# Editing an antibody Fv against a *Pasteurella multocida* S24 family peptidase

Target, the S24 family peptidase: NGEEDGGYFHIASDMLPHDIDTANLLAYLHLGDSMNPLFQDNDVLLINKLDKEIKMDFPFLLEFSGYSGVKKVSRNDFSNEYIIHSENKDFLPIYKPQNEVTIIGRVIWCSRFI

Starting Fv, with heavy chain (HC) and light chain (LC) each numbered sequentially: VH: QVQLKESGPGLVAPSQSLSITCTVSGLSVENLVINWVRQPPGKGLEWLGMIGQEGIKRYNSTLKSRLSISKDNSKSQIFLKMNSLQTIDDARYYCVRLDQLIIAFDYWGQGTLVTVSA VL: QAVVTQESALTTSPGETVTLTCRSSTGAGALFPRLNWVQEKPDHLFTGLIGALNLRVPGVPARFSGSLIGDKAALTITGAQTEDEAIYFCALLYRRSWVFGGGTKLTVL

Predicted structure:
């Protein structure tokens, strides 16, 4: 509908996943290959700041010790750690005590320019 | 308080190379996305390129053959090198942080004026 | 290749609401969440205002807001102040490159 160079995903508040208040969203610019093929370089990801519950290996925007980015997170209840890993298997997992990691929110939407 | 400051040569002879240093205080540069932007006199803004985490780099496609962006995390510095300068490259050159969480150019340096004198 | 277009100049008065627009040749679908707004005040003072179309940079006054109006991105200043006299640029992330609009000079009389 008027685009000259190919397809593009546009997300407005009325096109967002059901029941999401836009006041609680971040728009994260993902760079690099660490989440290939799930998220690719230059994807814009929407982050729901209200959803910080770790389950089912969901991707989250997080921070720890000099790092800020999107990773998959799972829990090790025996060691009270998070297992922080990338979709791209060329990137090794990182283990951190849960109290050293800030979970900012869950990735709920991906916008990619083709 | 986060501050970015550009340091450059001021005057460059035609066909020579430009090197500008952006020094960042108040934040570690390791995971910052730093962009270079220029403004020719009386004109608008032109994006030159960026460097992000893990050494990721992007360049303005029309200038790519002449540009190199690098950084030194231990010195909190980002570097712009541009080759083969001509008078059309006269501009104020800025380093600018892109806030990845809201996709905004939030912190700008004061800029450094570069003049290519014939 | 994207062309980003803004009004060259607008005039308003203190207390008035003014809306600046930004349109991409690539269409409205390219704008959210890939467009941001930047302010240039005299002596080359640049600051970010709005990211991802409508996300306000922390510390930016609440009178600044971003939105979509029709096929354009809009920067609205609700209750303009004399210190808002400046040049306003929008910037679009198109593919792997940023493209700036030509800038709108806002005069507050």
């Amino acid at each position: 509908n008027g685009e000259e160079d190919g397809g593009y995903f546009h997300i407005a508040s009325d096109m967002l996943p059901h029941d999401i208040d836009t006041a609680n969203l971040l728009a994260y610019l993902h760079l690099g290959d660490s989440m290939n093929p799930l998220f690719q370089d230059n994807d814009v990801l929407l982050i729901n700041k209200l959803d910080k519950e770790i389950k089912m290996d969901f991707p989250f925007l997080l921070e720890f010790s000099g790092y800020s980015g999107v990773k998959k997170v799972s829990r090790n209840d025996f060691s009270n750690e998070y297992i922080i890993h990338s979709e791209n298997k060329d990137f090794l997992p990182i283990y951190k005590p849960q109290n050293e990691v800030t979970i900012i929110g869950r990735v709920i939407w991906c916008s990619r320019f083709i | 308080q986060v501050q970015l400051k550009e340091s450059g040569p001021g005057l460059v002879a035609p066909s020579q190379s430009l090197s500008i240093t952006c020094t960042v205080s108040g934040l570690s540069v390791e995971n910052l996305v730093i962009n270079w932007v220029r403004q020719p006199p009386g004109k608008g803004l032109e994006w030159l390129g960026m460097i992000g985490q893990e050494g990721i780099k992007r360049y303005n496609s029309t200038l790519k053959s002449r540009l190199s962006i690098s950084k030194d995390n231990s010195k909190s510095q980002i570097f712009l090198k541009m080759n083969s300068l001509q008078t059309i490259d006269d501009a104020r050159y800025y380093c600018v942080r892109l806030d990845q969480l809201i996709i905004a150019f939030d912190y700008w340096g004061q800029g450094t004026l570069v003049t290519v004198s014939a | 290749q994207a062309v980003v277009t803004q009004e060259s100049a607008l005039t308003t008065s203190p207390g008035e609401t003014v809306t600046l627009t930004c349109r991409s040749s690539t269409g409205a679908g390219a704008l959210f969440p890939r467009l941001n707004w930047v302010q240039e005040k005299p002596d080359h003072l640049f600051t970010g205002l709005i990211g991802a179309l409508n996300l306000r940079v922390p510390g930016v006054p609440a009178r600044f807001s971003g939105s979509l109006i029709g096929d354009k991105a809009a920067l609205t200043i609700t209750g303009a102040q004399t210190e808002d006299e400046a040049i306003y640029f929008c910037a679009l992330l198109y593919r792997r490159s940023w493209v700036f609009g030509g800038g709108t000079k806002l005069t507050v009389l």

The structures here are computed, not measured, so every effect on binding is a prediction.

## HC isoleucine 102 to glutamate

HC Ile102, in CDR-H3, only grazes target Ala27. With glutamate here, is the candidate predicted to hold the target as well as the starting design, our first reference?

Prediction: No, it holds on less well. Glu102 makes a backbone hydrogen bond with target Ala27, so the contacts do not explain the decline. Placing a charge beside a nonpolar part of the target's strand may be costly.

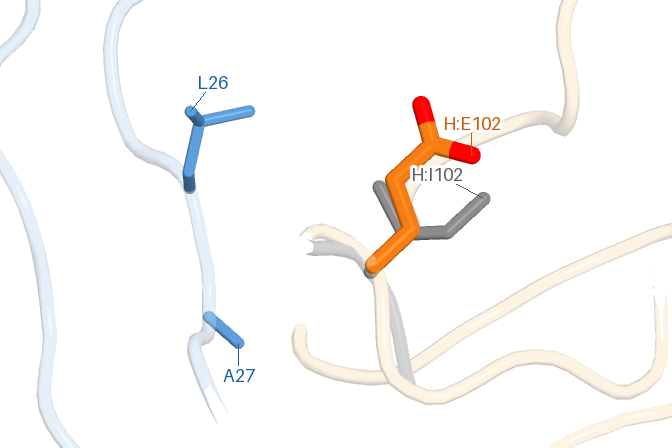
HC isoleucine 102 to glutamate, with the old side chain gray, the new one orange, and target Leu26 and Ala27 blue. Dashes in these pictures mark polar contacts in a single prediction; the text goes by what most predictions agree on, which may be fewer bonds.

## LC leucine 55 to isoleucine

LC Leu55, in CDR-L2, rests against target Leu26. If it became isoleucine, would you expect a stronger or weaker binder?

Prediction: Neither; it is comparable to before. Isoleucine also rests on target Leu26, and its similar size and hydrophobicity probably let it do the same job. The reference keeps leucine.

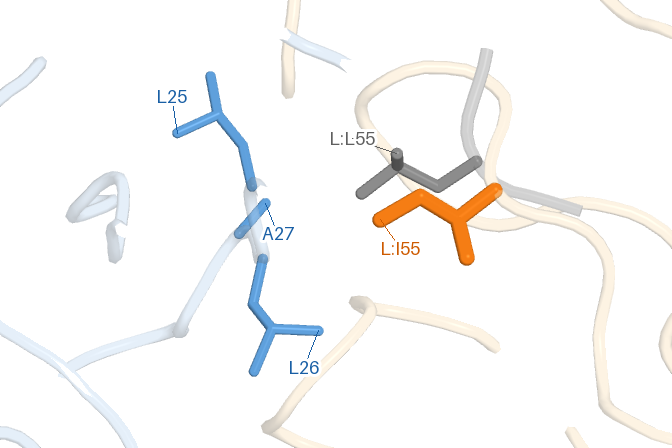
LC leucine 55 to isoleucine, beside target Leu25, Leu26 and Ala27.

## LC arginine 96 to lysine

LC Arg96, in CDR-L3, forms a salt bridge with target Asp41. Is the lysine candidate predicted to be a worse binder than the reference?

Prediction: No, it binds better. Lys96 keeps the salt bridge and also lies against target Asn42. Its slimmer tip may fit this loop more closely while supplying the same charge. This candidate becomes the reference.

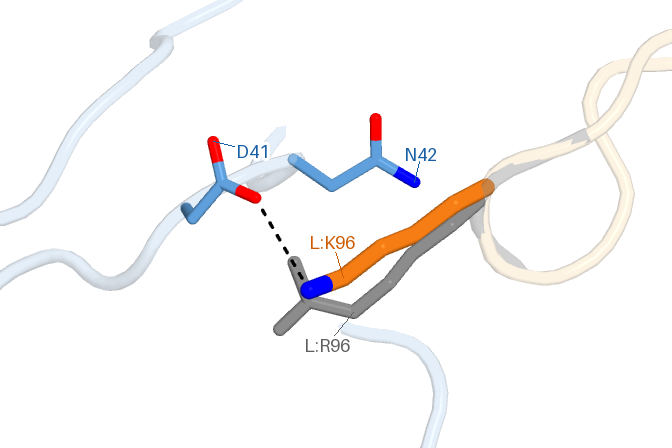
LC arginine 96 to lysine, with target Asp41 and Asn42.

## LC arginine 95 to lysine

Next door, LC Arg95 leans on target Phe113, and its backbone hydrogen-bonds to target Asn42. With lysine here too, does the modelled candidate hold on as well as before?

Prediction: Yes, just as well. These contacts survive, plausibly because the backbone bond needs no particular side chain and either residue can lay a long carbon chain against the ring. The edit is not carried forward.

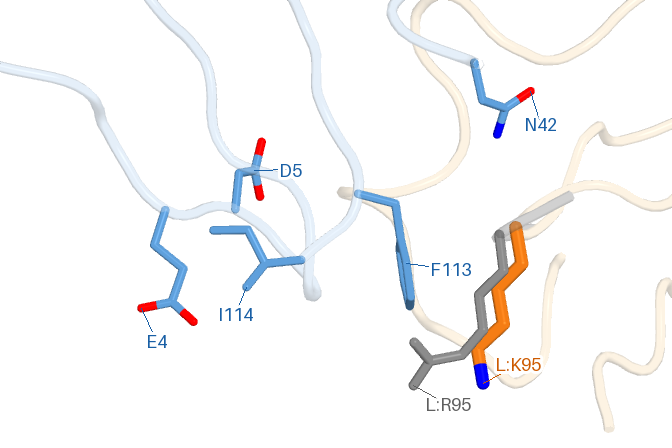
LC arginine 95 to lysine, among target residues including Asn42, Phe113 and Ile114.

## HC methionine 50 to valine

HC Met50, in CDR-H2, touches Leu31 in a target loop. With valine in its place, would you expect stronger or weaker binding?

Prediction: Weaker. Val50 makes no lasting contact, probably because it is too short. HC Gln100 also loses its packing against target Leu29, and LC Arg95 its bond to target Asn42. HC Val33 and Ile56 pick up target Leu31 and Gly32 respectively, and HC Glu54 forms a salt bridge with target Lys71, but these apparently do not compensate. Methionine stays.

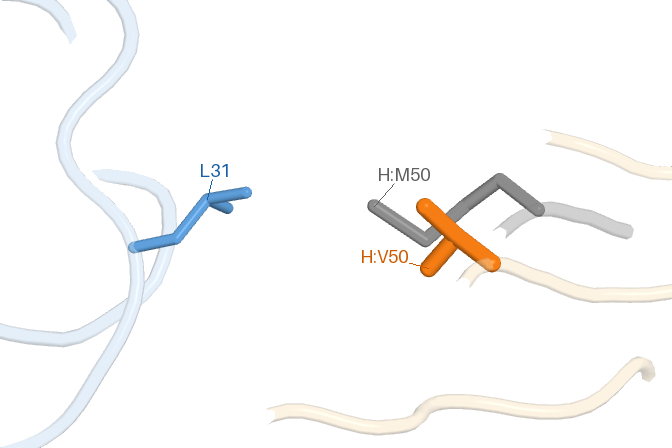
HC methionine 50 to valine, with target Leu31.

## LC leucine 55 to asparagine

In the current reference, LC Leu55 touches target Thr22, Leu26 and Ala27. Is a candidate with polar asparagine here expected to bind worse?

Prediction: No, it binds about the same. Asn55 has no consistent contact with the target, but HC Val33, Ile56 and Leu101 gain packing against target Leu31, Gly32 and Leu61, respectively. Those gains may offset the loss, or the leucine may contribute little. The reference is unchanged.

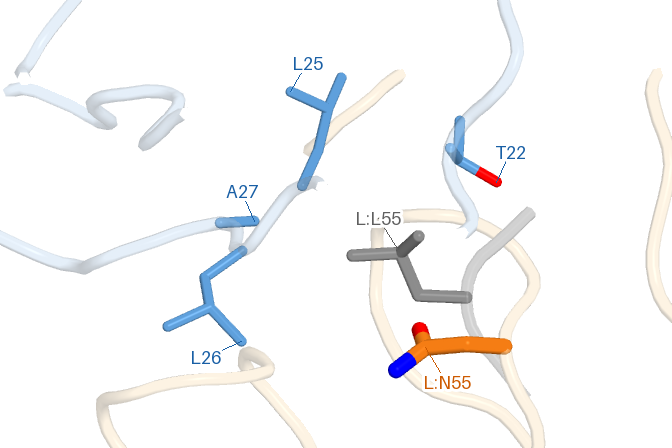
LC leucine 55 to asparagine, with target Thr22, Leu25, Leu26 and Ala27.

## HC isoleucine 103 to phenylalanine

HC Ile103, in CDR-H3, sits on a hydrophobic patch formed by target Ala27, Leu29 and Val44. Is the phenylalanine candidate predicted to hold on as well as before?

Prediction: No, it holds on less well. Phe103 keeps target Leu29 and Val44 but loses Ala27. LC Leu93 comes away from target Leu29, and LC Arg34 replaces LC Arg95 against target Phe113. The ring seems the wrong shape for this patch and may crowd the light chain, so isoleucine stays.

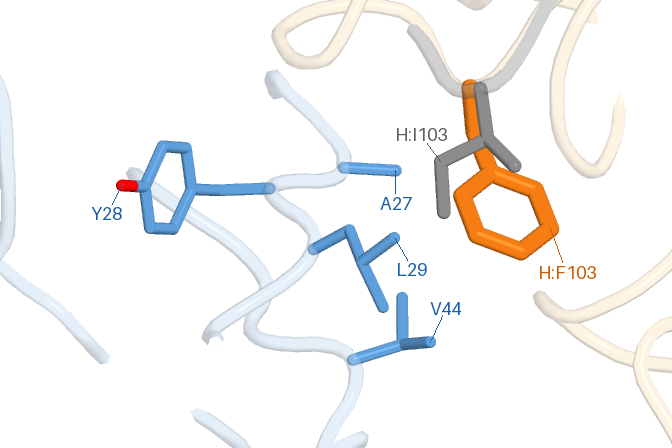
HC isoleucine 103 to phenylalanine, with target Ala27, Tyr28, Leu29 and Val44.

## HC leucine 101 to glutamate

HC Leu101, in CDR-H3, lies against target Tyr28 and pairs its backbone with that of target Ala27. If it became glutamate, would you expect a stronger or weaker binder?

Prediction: Stronger. Glu101 keeps those contacts and adds packing against target Leu26 and Leu61. It also comes close to target Glu63, where like charges should repel. The wider packing may outweigh that penalty, though the contacts do not show that the charge itself helps. This candidate, which also carries LC Lys96, becomes the reference.

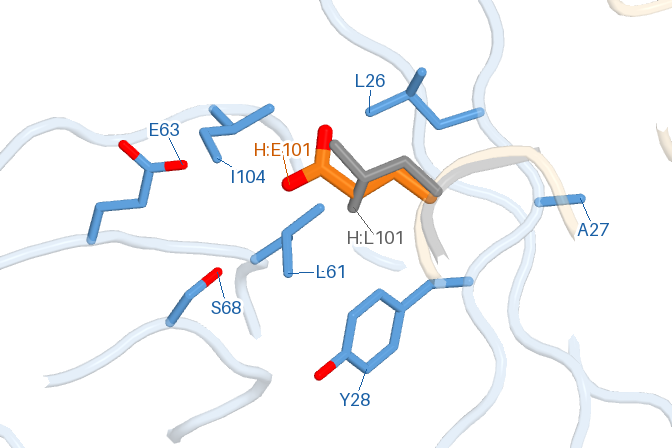
HC leucine 101 to glutamate, among target residues including Leu26, Ala27, Tyr28, Leu61 and Glu63.

## LC leucine 53 to phenylalanine

LC Leu53, in CDR-L2, meets Leu46 on a target strand. Is the phenylalanine candidate predicted to be a worse binder than the reference?

Prediction: Yes, it binds worse. Phe53 nevertheless reaches target Ala27, Val44, Leu46 and Trp109, while HC Ile103 gains target Tyr28 and LC Pro33 gains target Ser111. What disappears is a backbone hydrogen bond that the reference makes between HC Ile102 and target Ala27. The extra bulk may disturb how CDR-H3 lines up with that strand. The edit is dropped.

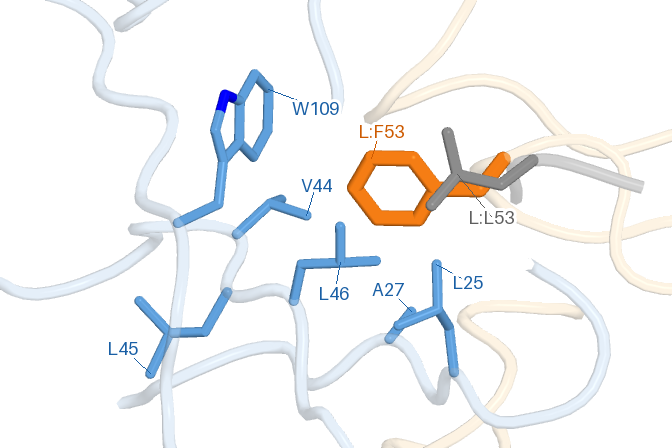
LC leucine 53 to phenylalanine, among target residues including Ala27, Val44, Leu46 and Trp109.

## HC glutamine 100 to proline

HC Gln100, in CDR-H3, rests on target Tyr28 and hydrogen-bonds to the backbone of target Leu29 through both its own backbone and its side chain. With proline, does the modelled candidate hold on as well as before?

Prediction: No, it holds on less well. Pro100 keeps the packing and the backbone pairing but has no side-chain amide to bond with target Leu29, a likely cause of the decline. HC Glu101 also loses target Leu26. New packing by HC Asn31 on target Gly66 and Tyr67, and by HC Val33 on target Leu31, seems insufficient. Glutamine stays.

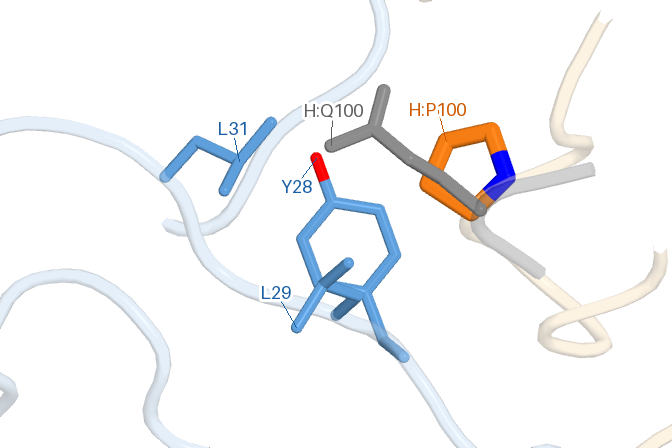
HC glutamine 100 to proline, with target Tyr28, Leu29 and Leu31.

## LC glycine 29 to phenylalanine

LC Gly29, in CDR-L1, just brushes target Tyr8. Would you expect phenylalanine here to give a stronger or weaker binder?

Prediction: Neither; it is comparable to the reference. The Fv shifts on the target, Phe29 still only skims target Tyr8, and LC Pro33 loses contact with target Trp109. The ring apparently finds no pocket to fill, and the edit is not kept.

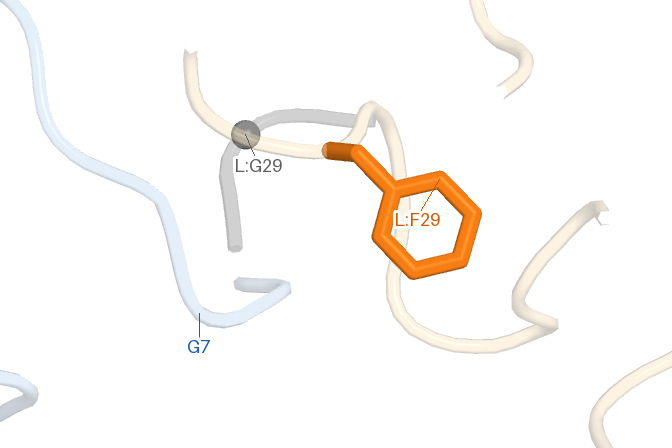
LC glycine 29 to phenylalanine near target Gly7, with the old binder superimposed on the new pose.

## LC leucine 55 to serine

LC Leu55 still lies against target Thr22, Leu26 and Ala27. Is a candidate with serine here expected to bind worse than the reference?

Prediction: Yes, it binds worse. Ser55 makes no stable contact, but that alone cannot explain the result, since asparagine also lost contact and was tolerated in an earlier reference. This time the backbone bond between HC Ile102 and target Ala27 goes too. That may matter more than the new packing of HC Ile56 on target Gly32 and LC Leu53 on target Leu26. Leucine stays.

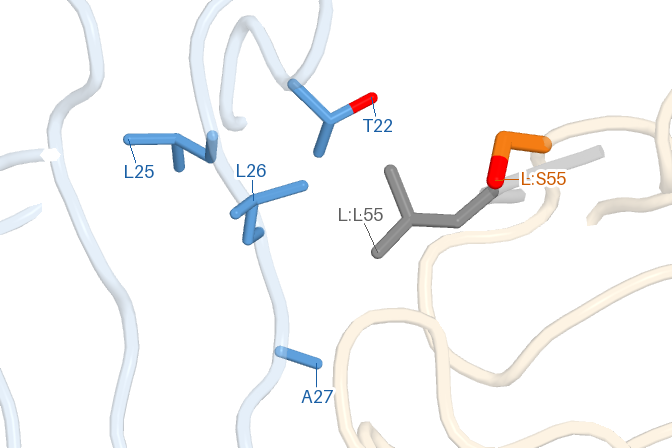
LC leucine 55 to serine, with target Thr22, Leu25, Leu26 and Ala27.

## HC methionine 50 to tryptophan

HC Met50 reaches target Leu31 with a flexible, unbranched side chain. Is the tryptophan candidate predicted to hold the target as well as before?

Prediction: No, it holds on less well. Trp50 still touches target Leu31, but LC Arg95 loses its backbone bond to target Asn42, as it did with valine. Methionine may suit this position because it reaches the target without unsettling CDR-L3, and it is retained.

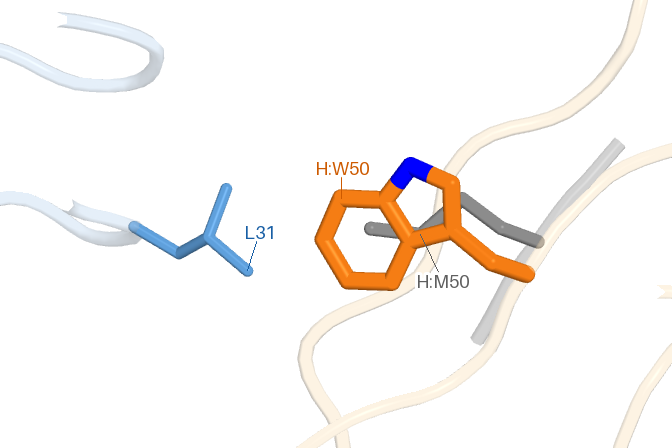
HC methionine 50 to tryptophan, with target Leu31.

## HC glutamine 100 to tyrosine

HC Gln100 still contacts target Tyr28 and hydrogen-bonds to target Leu29. If it became tyrosine, would you expect a stronger or weaker binder?

Prediction: Weaker. Tyr100 keeps the packing and the backbone pairing but, like proline, loses the side-chain bond to target Leu29. HC Glu101 also trades its packing on target Tyr28 for a hydrogen bond to target Ser68. That such different replacements share a loss suggests that the glutamine amide matters. The reference stands.

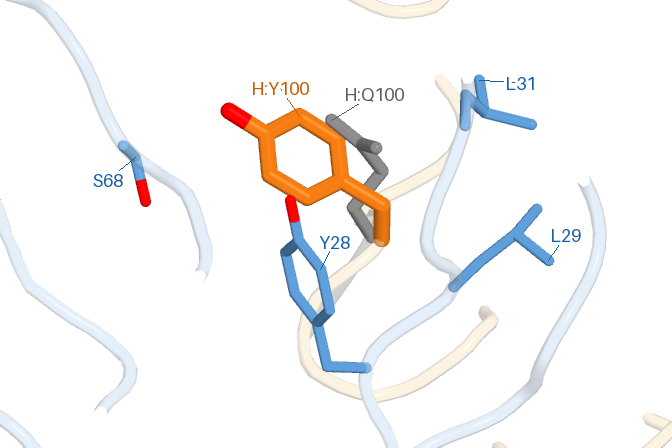
HC glutamine 100 to tyrosine, with target Tyr28, Leu29, Leu31 and Ser68.

## LC arginine 96 to lysine with HC leucine 101 to glutamate

The best design carries these two edits. It is predicted to bind far better than the starting Fv, and its interface is modelled with confidence.

Final sequence: VH: QVQLKESGPGLVAPSQSLSITCTVSGLSVENLVINWVRQPPGKGLEWLGMIGQEGIKRYNSTLKSRLSISKDNSKSQIFLKMNSLQTIDDARYYCVRLDQEIIAFDYWGQGTLVTVSA VL: QAVVTQESALTTSPGETVTLTCRSSTGAGALFPRLNWVQEKPDHLFTGLIGALNLRVPGVPARFSGSLIGDKAALTITGAQTEDEAIYFCALLYRKSWVFGGGTKLTVL

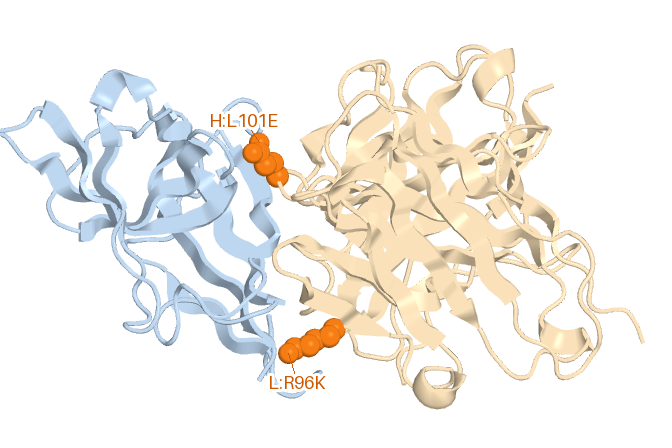
The final complex, with the target pale blue, the binder pale orange, and the side chains of LC Lys96 and HC Glu101 as orange spheres.

Against this target, the predictions favor a CDR-H3 whose backbone, at HC positions 100 to 102, pairs with the target strand at Ala27 and Leu29. They prefer glutamine at HC 100 for its side-chain hydrogen bond, glutamate over leucine at HC 101, and isoleucine at HC 102 and 103, the latter covering target Ala27, Leu29 and Val44.

Around that core, they favor methionine at HC 50 against target Leu31, leucine at LC 53 against target Leu46, and lysine at LC 96, which joins HC Arg58 in pairing with target Asp41. There is more latitude at LC 29, at LC 95, where lysine serves as well as arginine, and at LC 55, which accepts isoleucine or asparagine.

The predictions argue against aromatic replacements at HC 50, 100 and 103 and at LC 53, even when the ring touches more of the target. They also disfavor valine at HC 50, proline at HC 100, glutamate at HC 102 and serine at LC 55. Added packing generally did not rescue predicted binding when an existing hydrogen bond was lost.